# A nanobody against the basic face of a ubiquitin-like domain

One arginine stood out in this site. It lay on a strand of the target, a ubiquitin-like domain-containing protein from Myrtoideae, and all three CDR loops of the starting nanobody converged on it.

Target: MAAPITSIGTERIDVRVRGQDDRILYFKINRTARLSRLFNIYCERRQLDVQTVQFLYEGNRITGNQTPQALGLEDGAELCAFVHQTGGGRQQHGHPISR

Starting nanobody: QVQLVESGGGLVQAGGSLRLSCAASGRTSSINVMGWFRQAQGKEREFVATIDLDDDKPYYTNSVKGRFTISRDDATNTVYLQMNSLKPEDTAIYYCAAGSEYVYEGDRATIITDYWGQGTQVTVSS

In silico complex, binder last:
């Protein structure tokens, strides 16, 4: 009976980040890694200030304290990076749903 | 903890070949990618080659493509770098690197390195 379940020995997934220029940076990362690590690497490789970049998954803003596991990302998930430097004030995120 | 021990460095004439080895020991279950970086005197350490240990996919920096081959022996937790057609500009200390995560774009890959070896010198004389 016992379904084997979390085959979570599954530590790594492929995550891709698409920029506004349609260039894609690929990451093989642990499901438990905080996304801030990915965000920092992305911005370093694209010579962007991480504080000016918003990252989205399926249209929802995500933050660096979240993990692939907490967001339910599956292998091959695509994130979008959006540079938001113009205009007044930052766009309000609302009350993000953690968990 | 993981220890990485490189071997196989040495002095070789231009056009020659060397094979570097990197043996991993300790808690190797946390290692999913291994590779080689090199540092020439007065320069920053640079990526050379990486292999994903789950699917054996290799990555190479452009200057070594066609001349270097990375491979592994999963029975012994050892990664090899076969270096053919060596040039004086390949002279450097070669470091084994290991971790679980990496980033790539096209053919270029960078290990998010958790462990480094102590390095082995490769010298290519003209």

Numbering is sequential along each chain and follows no antibody scheme. All structures and outcomes came from computation, and none was measured experimentally.

That arginine, target Arg12, met binder Asn32 in CDR1, Asp52 and Asp54 in CDR2, and Ser100 in CDR3. CDR3 continued along a target strand, pairing with the backbone of Lys28 and Tyr26, and reached a helix bearing Arg37, Ile41, Arg45 and Arg46.

## The flanks at target Arg12 and Arg37

Trial 1, S29D/N32D, was predicted to bind more tightly than the starting design. Binder Asp32 lay against target Arg12 as Asn32 had, and position 29 had no lasting contact before or after. Extra negative charge may have suited this basic surface, but neither change was tested alone here. The pair became the current lead.

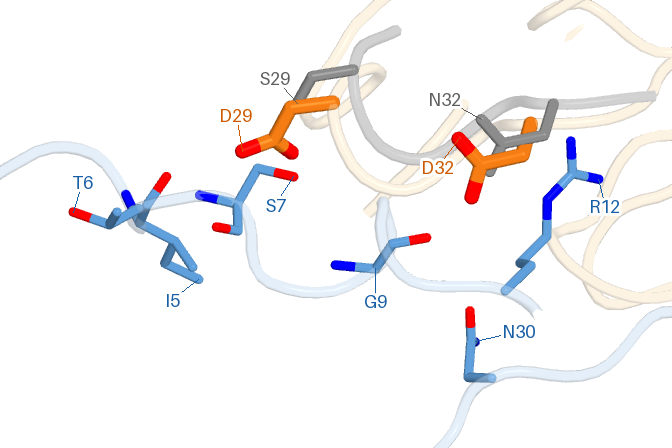
S29D/N32D near target Arg12 and Asn30, with old side chains in gray, new ones in orange and target residues in blue. Dashes in these pictures mark polar contacts in a single prediction; some don't hold up in repeat predictions, and the text doesn't count them.

Trial 2 made T113D, and computed binding fell sharply. Binder Thr113 had no persistent partner, whereas the aspartate formed a salt bridge with target Arg37. However, the pose shifted: binder Ser100 lost its hydrogen bonds to target Arg12 and Asn30, and binder Glu101 its packing on Asn30. The new bridge apparently cost more than it supplied.

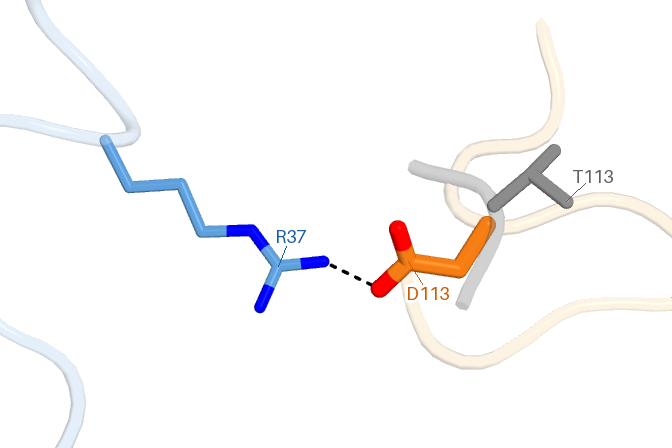
T113D beside target Arg37.

In trial 3, D32W gave a poorer predicted binder. Tryptophan rested on target Arg12 just as aspartate had, so the contacts offered no explanation. A bulky ring may have fitted this charged corner less well.

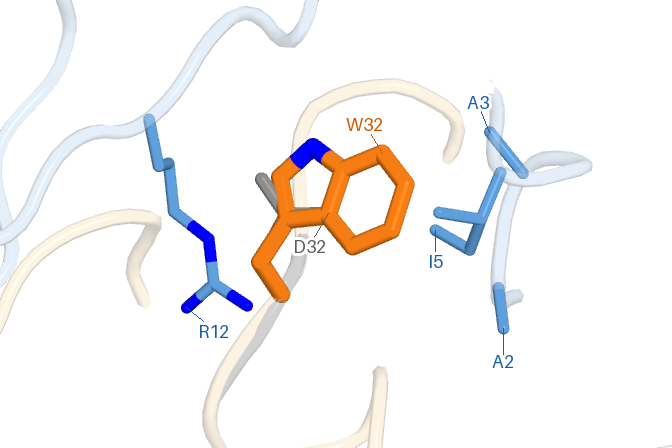
D32W near target Arg12 and Ile5, with the old binder laid onto the new pose.

## The central strand and neighboring helix

Trial 4, D52K/V103L, ranked far worse, and no reliable pose emerged. Binder Asp52 had bridged target Arg12 and Lys28, while Val103 had nestled against target Leu25, Phe27 and Ile41. Lysine could have been repelled by the basic pair, or leucine could have crowded the hydrophobic patch.

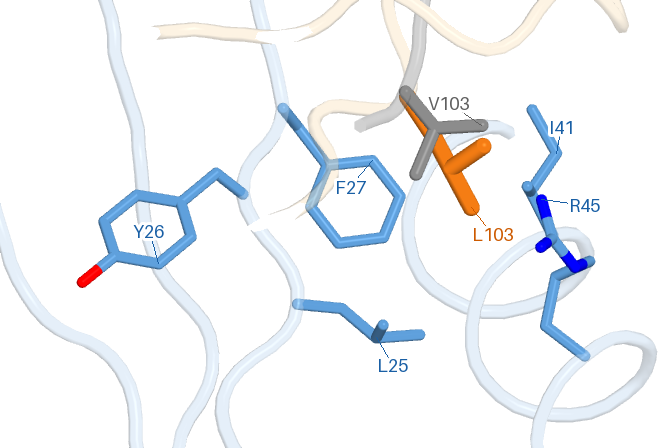
V103L at target Leu25, Phe27 and Ile41.

With I112Y in trial 5, computed binding again dropped steeply. Binder Ile112 had packed against target Ile41 on the helix, but the tyrosine variant could not be placed with confidence. The larger, partly polar ring may not have fitted there.

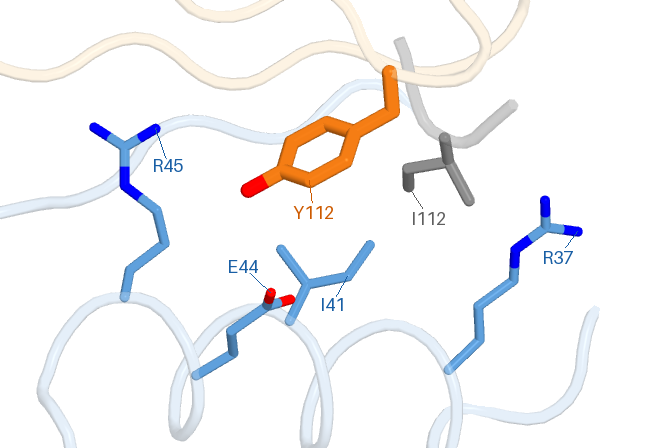
I112Y near target Ile41 and Arg45.

Trial 6 introduced E105D, which was predicted to bind more weakly. In the current lead, binder Glu105 touched target Leu25 and formed salt bridges with Arg45 and Arg46. Aspartate kept the Leu25 contact but lost both bridges, probably because it was one methylene too short.

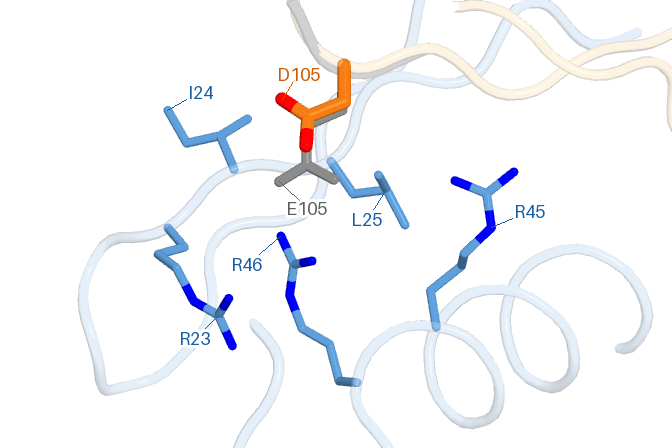
E105D with target Leu25, Arg45 and Arg46.

D52E/Y104K, in trial 7, made a much poorer predicted binder. Binder Glu52 still bridged target Arg12 but no longer Lys28. Binder Lys104 kept the backbone bond to target Tyr26, yet lost the tyrosine's packing on that residue and its hydrogen bond to target Asp14. Either change could have been responsible, and new packing of binder Glu101 on Lys28 did not compensate.

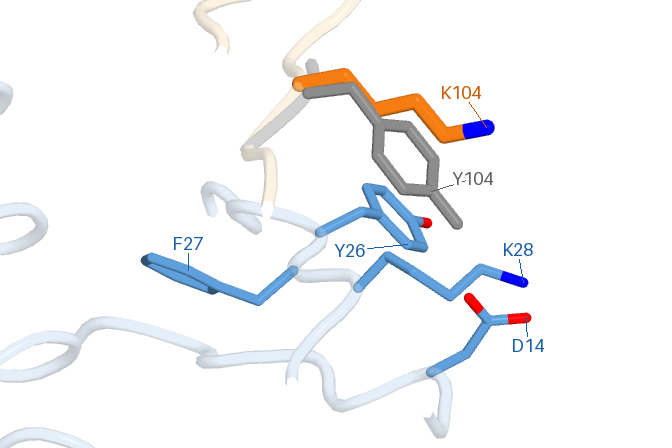
Y104K near target Asp14 and Tyr26.

Trial 8 tested T110D, and computed binding went up. Binder Thr110 had hydrogen-bonded to target Arg45, and aspartate turned that contact into a salt bridge. Charge pairing plausibly helped in this setting, and Asp110 joined the current lead.

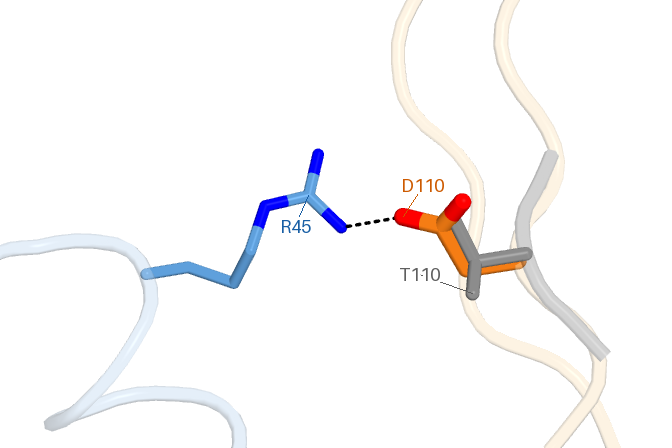
T110D at target Arg45, with the old binder laid onto the new pose.

## Around target Arg12 and Lys28

In trial 9, D32L ranked far worse. Leucine kept the packing on target Arg12 and added a backbone hydrogen bond to it, while binder Asp55 gained a bridge to target Lys28. Elsewhere, binder Glu101, Tyr104 and Glu105 lost contacts with target Asn30, Asp14 and Arg45, respectively. Together with tryptophan, this suggested that larger hydrophobic side chains suited position 32 poorly.

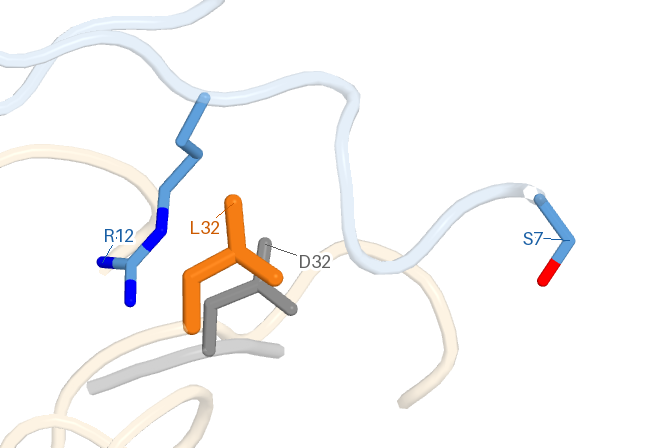
D32L beside target Ser7 and Arg12.

Trial 10 combined Y102F/D110E and was predicted to bind much more weakly. Binder Phe102 retained the backbone pairing and packing with target Lys28, and Glu110 still bridged target Arg45. The losses lay elsewhere: binder Glu101 came off target Asn30, and Glu105 lost Arg45. Either the missing hydroxyl or the longer acid may have unsettled CDR3.

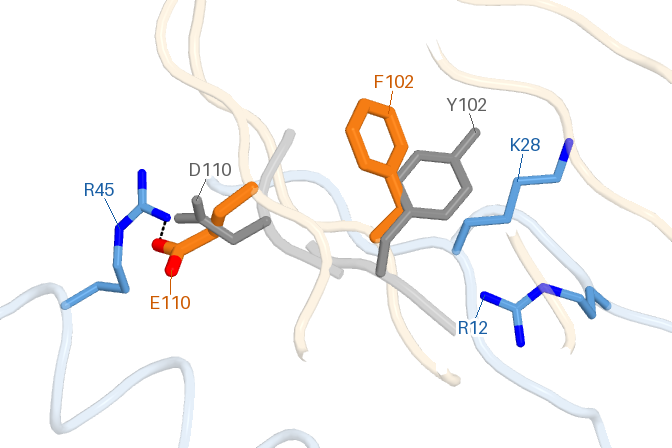
Y102F/D110E with target Arg12, Lys28 and Arg45.

D52Q alone, in trial 11, sent computed binding far down. Neutral glutamine held neither target Arg12 nor Lys28. Binder Asp32 picked up a bridge to Arg12, but Asp54 lost its own, and binder Tyr104 and Glu105 parted from target Asp14 and Arg45. Every replacement of Asp52 had accompanied a large predicted loss, suggesting that both its charge and its short length mattered.

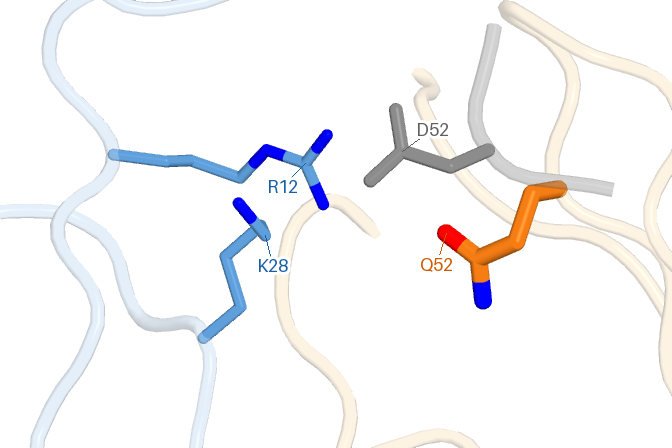
D52Q facing target Arg12 and Lys28.

## CDR3 at target Tyr26 and Arg45

Trial 12, Y104R/D114P, yielded a better predicted binder. Binder Arg104 gave up the hydrogen bond to target Asp14 but kept both the backbone bond and the packing with Tyr26. Its flat guanidinium group may have lain against that ring more readily than lysine's tip. Position 114 had no regular target contact as either residue, though proline could have stiffened the loop. Neither change could be credited alone, and both entered the current lead.

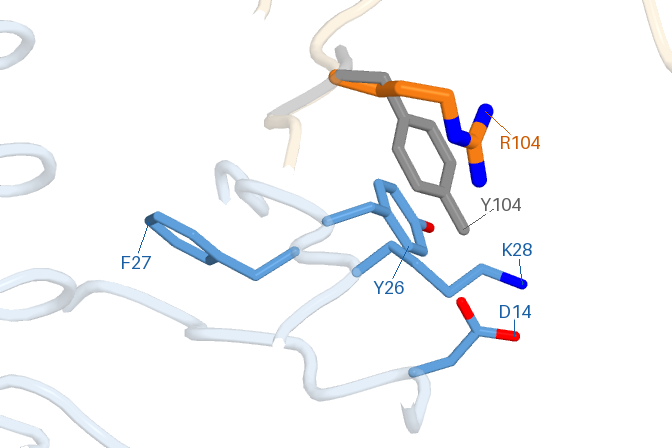
Y104R near target Tyr26 and Asp14.

After R108N/D110K in trial 13, computed binding was about the same. Binder Arg108 had sat close to the like charge of target Arg45, which Asp110 bridged; neither replacement kept a contact. Relief of repulsion may have offset the lost attraction, so the bridge appeared dispensable in this combination. The current lead stayed.

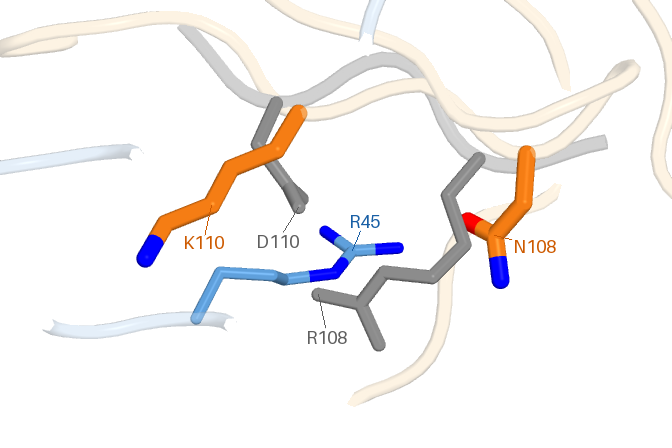
R108N/D110K near target Arg45.

## Beside target Arg12, Lys28 and Arg37

Trial 14, D32N, ranked about level with the current lead and was not adopted. The restored asparagine leaned on target Arg12 as aspartate had. Small size and polarity therefore seemed to matter more than charge, hinting that Asp29 contributed in trial 1, although the background now differed.

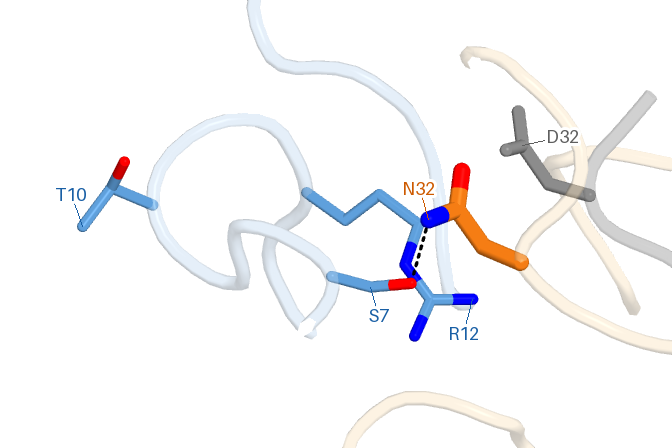
D32N near target Thr10 and Arg12.

Y102H, in trial 15, was predicted to bind far more weakly. Histidine preserved the backbone pairing and packing with target Lys28, and the only loss was the like-charge approach of binder Arg108 to target Arg45. These contacts did not account for the drop.

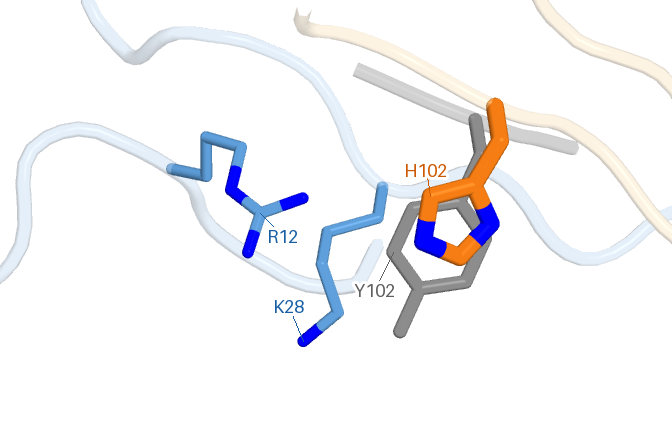
Y102H with target Arg12 and Lys28.

Trial 16 paired D32N/T113P, leaving computed binding essentially unchanged. Binder Asn32 again rested on target Arg12. In the current lead, binder Thr113 hydrogen-bonded to target Arg37, which proline only grazed. Meanwhile binder Ile112 gained a backbone bond to Arg37 and packing on target Phe27, perhaps balancing the loss. Neither change was kept.

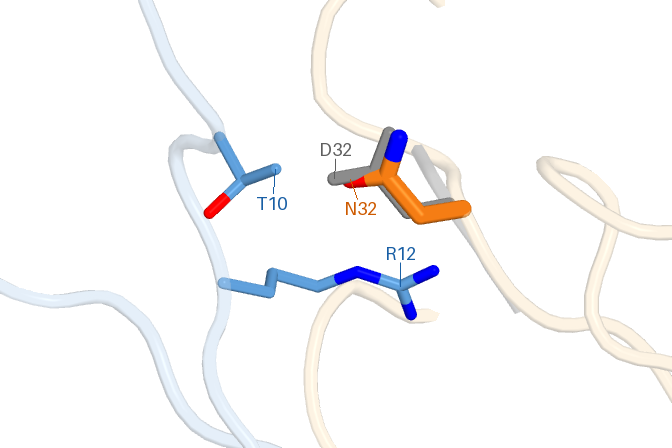
D32N beside target Thr10 and Arg12.

## The whole interface

The best design was the one from trial 12, carrying S29D/N32D/Y104R/T110D/D114P. It ranked far better than the start, and its interface was predicted with confidence.

Final nanobody: QVQLVESGGGLVQAGGSLRLSCAASGRTDSIDVMGWFRQAQGKEREFVATIDLDDDKPYYTNSVKGRFTISRDDATNTVYLQMNSLKPEDTAIYYCAAGSEYVREGDRADIITPYWGQGTQVTVSS

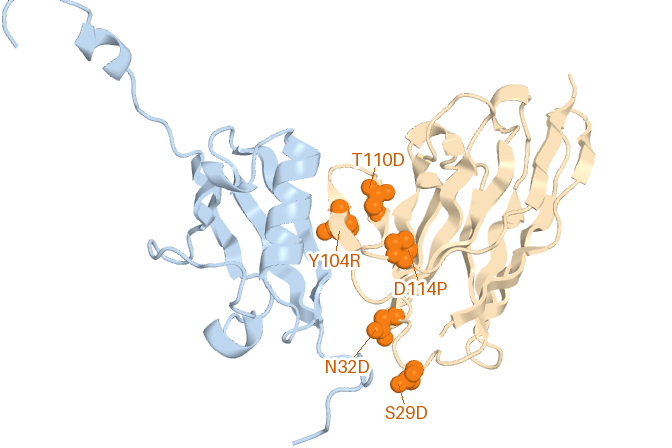
The final complex, with the target in pale blue, the binder in pale orange and side chains that differ from the start as orange spheres.

The predictions favored acids placed precisely against the target's basic residues: binder Asp52 between Arg12 and Lys28, Asp54 at Arg12, Glu101 at Arg37, and the long Glu105 reaching Arg46. Asp110 at target Arg45 was helpful but not indispensable. Binder position 32 suited a small polar residue, either aspartate or asparagine.

Along the target strand, the favored design paired backbones through binder Tyr102 and Arg104, whose side chains lay on target Lys28 and Tyr26. Compact aliphatic residues covered the hydrophobic patch, with binder Val103 on target Leu25 and Phe27, and Ile112 on Ile41.

The predictions disfavored replacing binder Asp52 or Tyr102, shortening Glu105, and placing large hydrophobic residues at 32 or tyrosine at 112. They also argued against an acid at 113, where a new salt bridge came at the expense of the binder's hold on target Arg12 and Asn30.